# A minibinder for photosystem I reaction center subunit IV

The target is photosystem I reaction center subunit IV from *Trieres chinensis*.

Target sequence: MISRGSKVRILRKESYWFNQVGTIATIDQSGIRYPAVVRFENVNYSGTNTNNFALEELIEVSEVETKSKEA

Starting binder: SKADELLYQAVKTKLEGMAKNATAGQAKPVGHMIEHIVHEAFKLTSSRRIRRLINEIGNEMIDELAKKRKAAEAAAQ

Every structure and binding outcome here is a computed prediction, not a measurement.

## Helix 2 and its surroundings

The first variant combines H39Q, E40K and N55Q, and it ranks worse than the starting design. Binder H39, on helix 2, originally rests against target W17, T48 and N51 and hydrogen-bonds to N44 and N51. Glutamine contacts target S46 and T48 instead. Binder E40 gives up its hydrogen bond to target S46 on becoming lysine. On helix 3, Q55 gains hydrogen bonds to target N51 and N52. The helix 2 losses may outweigh that gain, though the three effects cannot be separated.

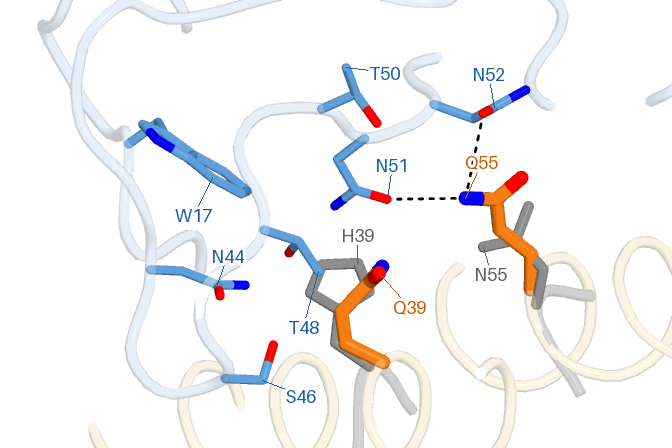
H39Q and N55Q, with old side chains in gray, new ones in orange, and target residues including W17, N44, T48, N51 and N52 in blue. Throughout, dashed lines are the polar contacts of just the one model drawn; the text follows the consensus of the predictions, so the two can differ.

With N21G and L44Q, the modelled interaction gets weaker than at the start. Neither binder position, on helices 1 and 2 respectively, holds a lasting contact with the target, yet binder H32 loses its backbone hydrogen bond to target E14, and binder E35 leaves target W17. Any effect is presumably indirect; glycine, for example, tends to loosen a helix.

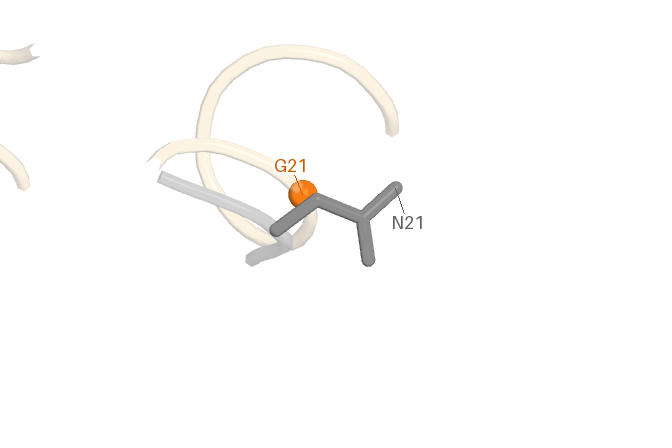
N21G on the binder, with no target residue close enough to draw.

H32F, H36V and A66K together rank about level with the starting design. On helix 2, F32 keeps the backbone hydrogen bond to target E14 and lies against Y16, N44 and Y45, while V36 only grazes the target's N44–S46 loop. On helix 3, K66 forms a salt bridge with target E57. Gains and losses may cancel, and none of these mutations is kept.

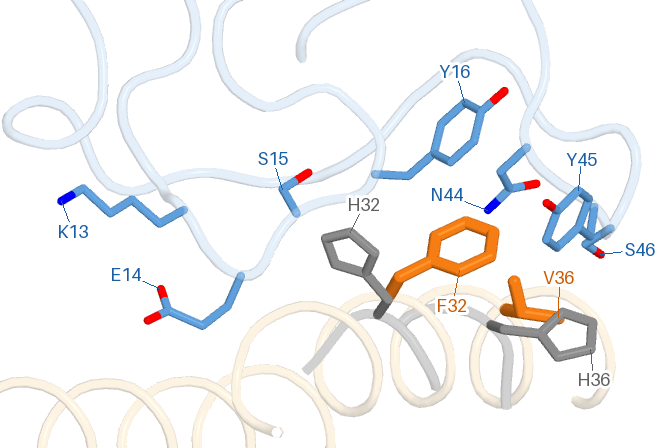
H32F and H36V beside the target's K13–Y16 and N44–S46 loops.

Next comes H36F alone, and computed binding goes up. The binder's histidine lay against target Y45 and hydrogen-bonded to S46. Phenylalanine makes no hydrogen bond there but fits against both residues, and binder E35 settles closer to target N51. A nonpolar ring beside tyrosine plausibly helps because it is cheaper to withdraw from water than histidine. H36F is carried forward in the best design so far.

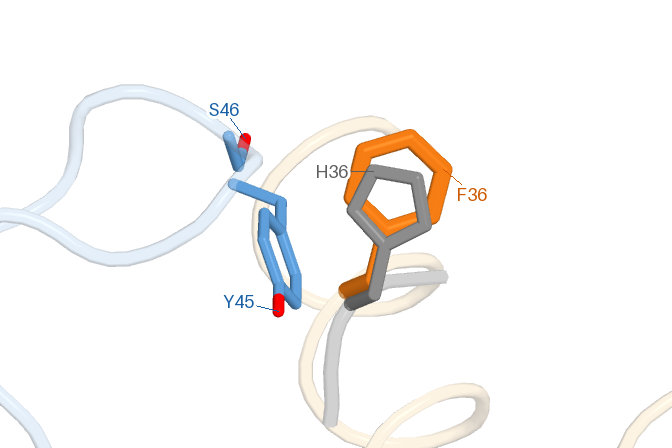
H36F with target Y45 and S46.

## The flanks and center of the interface

Adding K28E and D63I makes the modelled interaction much weaker than in the H36F design. Binder position 28, early in helix 2, touches target K13 both before and after, and I63 on helix 3 gains contact with target Y34. Elsewhere, hydrogen bonds disappear between binder H32 and target S15, and between binder E35 and target N51. Glutamate beside a lysine looks attractive, but no salt bridge forms. The local contacts do not explain so large a drop, and neither mutation can be singled out.

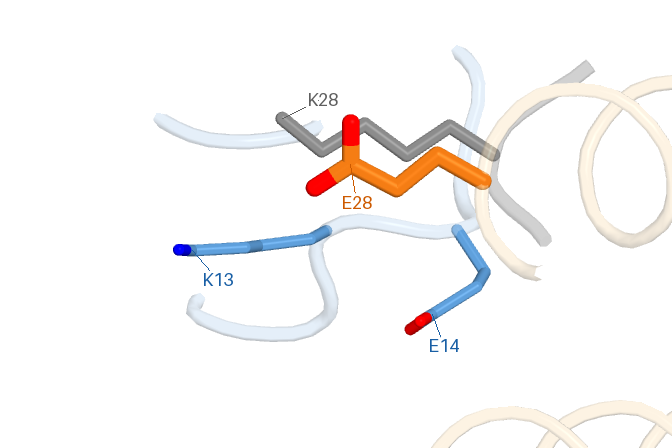
K28E with target K13 and E14.

The pair F42V and M61Q leaves the ranking essentially unchanged. These binder positions, on helices 2 and 3, have no persistent partner on the target in either form. Some contacts shift elsewhere, including a new salt bridge from binder E73 to target K13, but the H36F design stays.

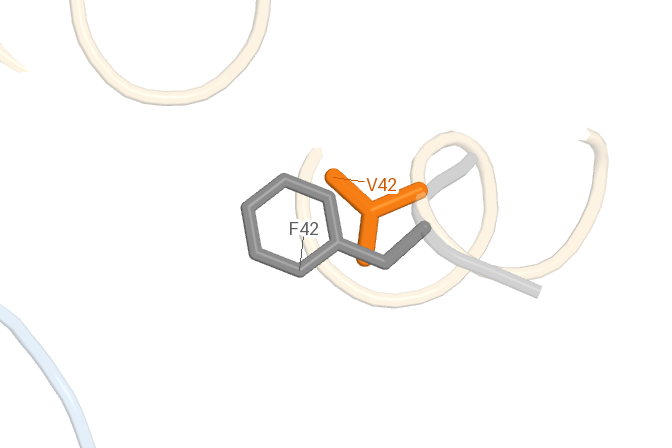
F42V on the binder, with no target residue within drawing range.

K43N, on its own, ranks far worse than the best design so far. Binder K43 reaches from late in helix 2 to hydrogen-bond with the backbone of target S46. Asparagine makes no stable contact, and binder E40 also stops resting against that serine. Asparagine can donate hydrogen bonds too, so the likely problem is its shorter reach.

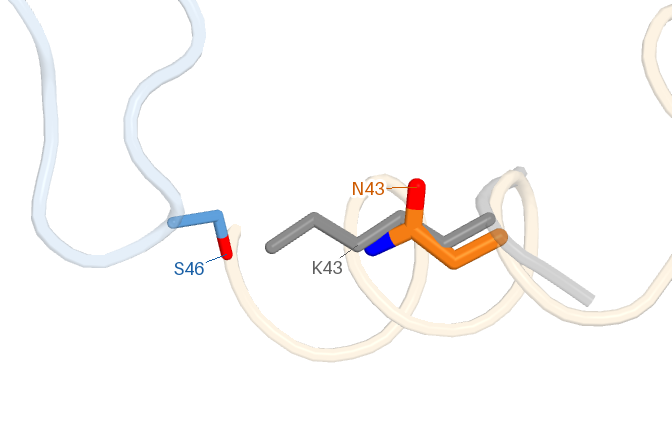
K43N with target S46.

Computed binding goes down with E60Y, on helix 3. The binder's glutamate only brushed target Y34, whereas tyrosine leans on target R33. Meanwhile binder H32 loses contact with target Y16, and binder E35 fits less closely against target N51. Removing a negative charge near an arginine may also cost more than the new contact returns.

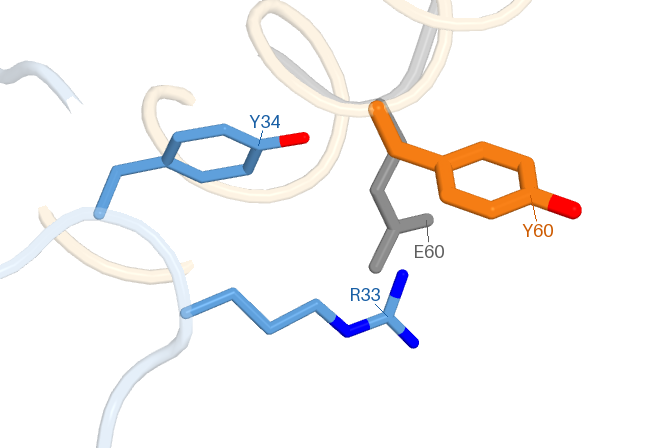
E60Y with target R33 and Y34.

The variant carrying A27R and H39S, both on helix 2, ranks far worse. The prediction cannot place this binder reliably on the target, so its contacts cannot be interpreted. Beforehand, binder A27 scarcely reached target E14, while binder H39 touched target T48 and hydrogen-bonded to N51. Losing the histidine is a reasonable suspect, but the arginine could contribute.

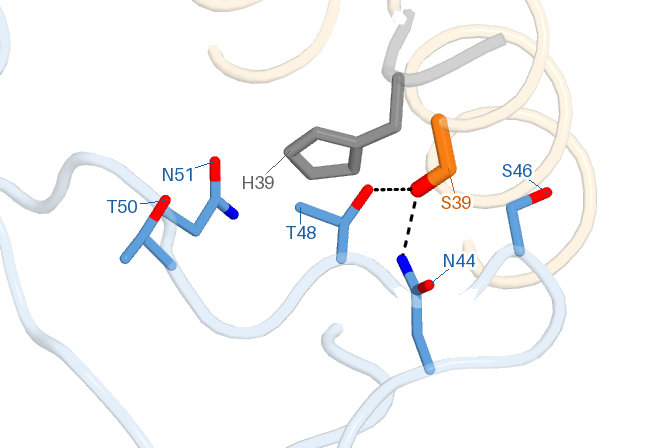
H39S with target N44, S46, T48, T50 and N51.

G25E with I57V makes little difference to computed binding. Neither binder site, on helices 2 and 3 respectively, engages the target consistently before or after. A salt bridge appears between binder R52 and target D28 without evident benefit, and the best design so far still carries only H36F.

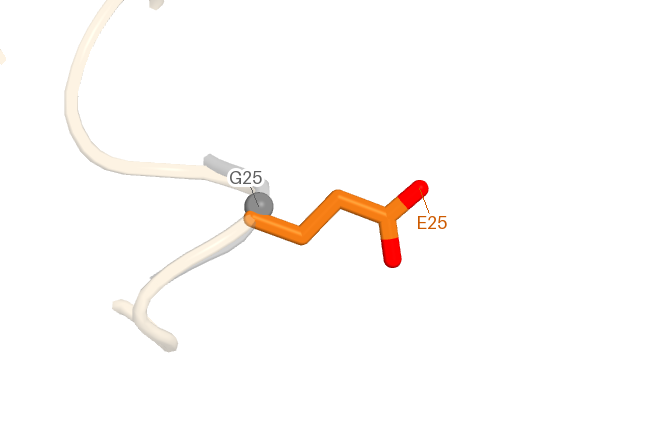
G25E on the binder, with no target residue near enough to show.

## Along the target's K13–Y16 loop

With A10S, K28V and M61Q, the modelled interaction gets slightly stronger. Binder V28 touches target K13 as the lysine did, while binder positions 10 and 61 remain without regular target contacts. Binder H32 gains a hydrogen bond to the backbone of target K13 and loses contact with Y16. An uncharged neighbor may suit target K13, although charge alone would not explain the earlier variant containing K28E. The small gain belongs to the three mutations together, and all are carried forward.

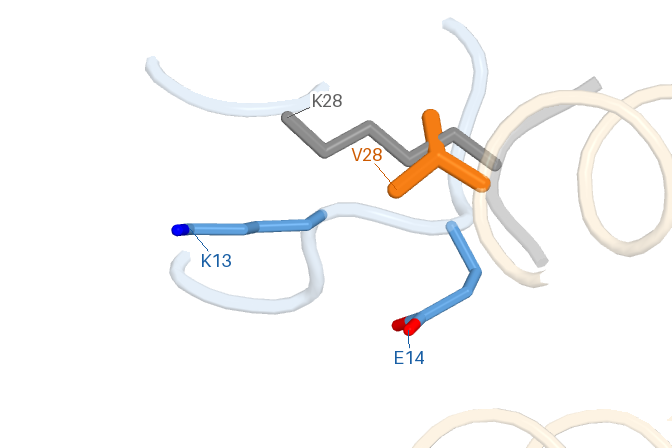
K28V with target K13 and E14.

The reversion V28K, paired with H32Q, ranks about the same as this new best design so far. Binder K28 again touches target K13. Binder Q32 preserves the backbone hydrogen bond to target E14 and lies against S15 and Y16. That bond joins main-chain atoms, which may explain why different side chains are tolerated here. The result also cautions against treating valine as essential. Neither mutation is kept.

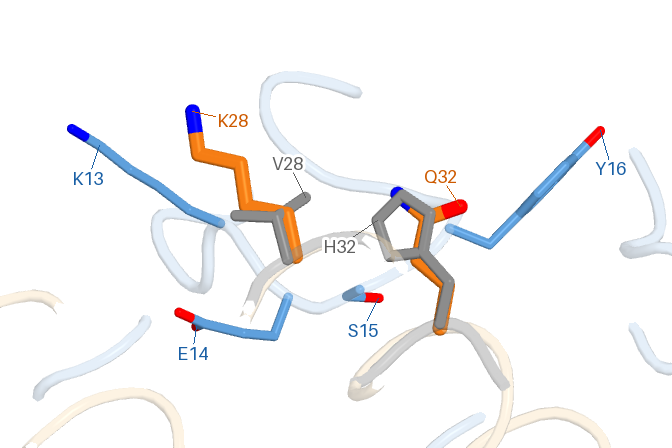
H32Q and V28K with target K13, E14, S15 and Y16.

L6A and H32K together raise computed binding. Binder position 6, on helix 1, has no sustained target contact. Binder K32 retains the backbone hydrogen bond to target E14 and still lies against E14 and S15, but lacks the histidine's hydrogen bonds to the K13 and S15 backbone. A positive charge near target E14 could help, though no salt bridge is seen and L6A may act through the fold. Both mutations join the best design so far.

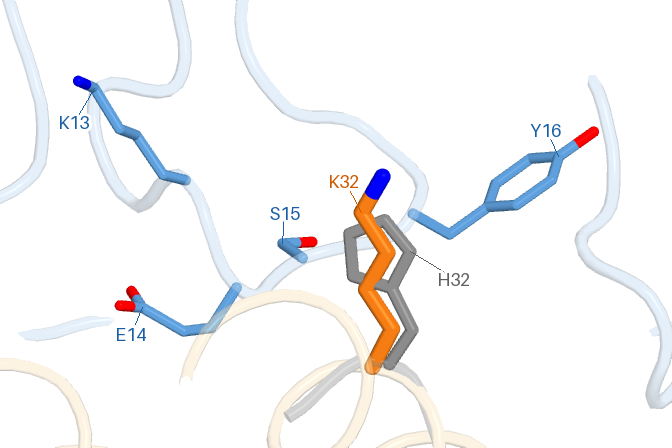
H32K with target K13, E14, S15 and Y16.

## Between target W17, N44 and N51

The single mutation H39N sends computed binding sharply down. Binder H39 contacts target W17, T48 and N51 while hydrogen-bonding to N44 and N51; asparagine keeps only the contact with T48. Farther along the helix, binder V28 leaves target K13, and binder K32 shifts from target E14 and S15 to Y16 and Y45. This suggests that the histidine ring helps seat the whole helix, which a smaller polar group cannot manage.

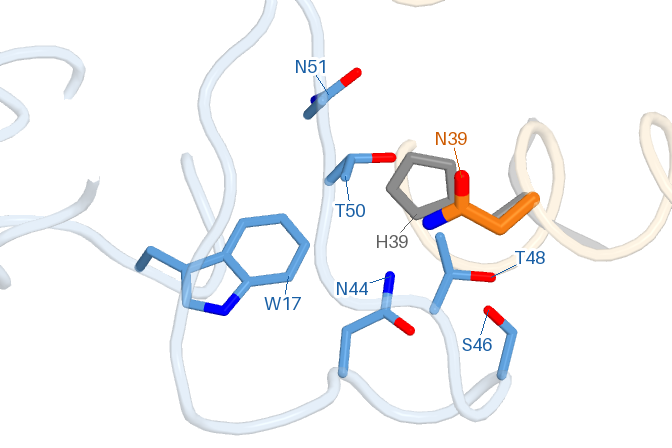
H39N among target residues including W17, N44, T48 and N51.

H39D combined with R69K ranks worse than the best design so far. Binder D39 keeps a hydrogen bond to target N44 and contact with T48, but loses W17 and N51. On helix 3, K69 lacks the arginine's salt bridge to target E14 while remaining near the like charge of target K13. Either loss could account for the decline.

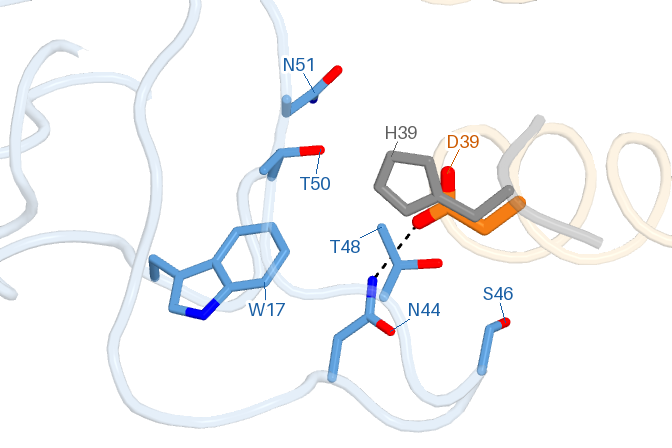
H39D among target residues including W17, N44, T48 and N51.

## The interface as a whole

The best design overall carries L6A, A10S, K28V, H32K, H36F and M61Q. It ranks far better than the start, and its interface is predicted with confidence.

Final binder: SKADEALYQSVKTKLEGMAKNATAGQAVPVGKMIEFIVHEAFKLTSSRRIRRLINEIGNEQIDELAKKRKAAEAAAQ

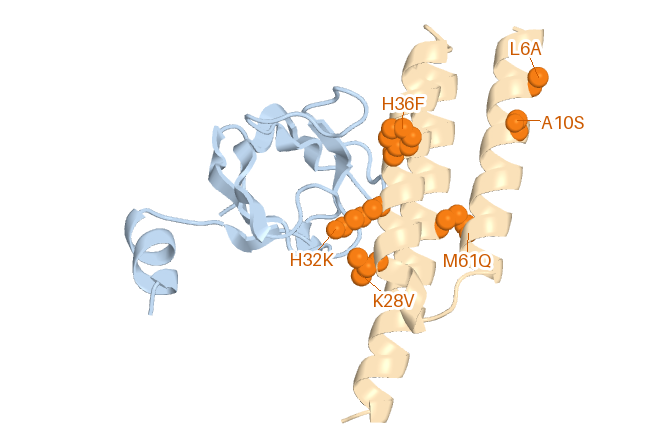
The final complex, with the target in pale blue, the binder in pale orange, and side chains that differ from the start as orange spheres.

The predictions favor a binder that lays helix 2 across the target's K13–W17 and N44–T48 loops. The clearest preferences are phenylalanine at binder position 36, against target Y45 and S46; histidine at 39, between target W17, N44, T48 and N51; and a long donor, lysine, at 43, reaching the target's S46 backbone. Binder E35 hydrogen-bonds to target S15, Y16 and N51, and binder E40 to target S46, though neither glutamate is tested alone. Binder positions 28 and 32 appear more permissive, with valine and lysine in the best combination.

On helix 3, the favored design keeps polar N59 against target R12 and Y34, nonpolar I62 against target R12 and E14, and arginines at 52 and 69 paired with target D28 and E14. These roles rest mainly on modelled contacts.

The predictions argue against replacing binder H39, shortening K43 to asparagine, or putting tyrosine at 60, and against the pairs K28E with D63I and N21G with L44Q. Variants that gain peripheral contacts while disturbing those of helix 2 often rank worse.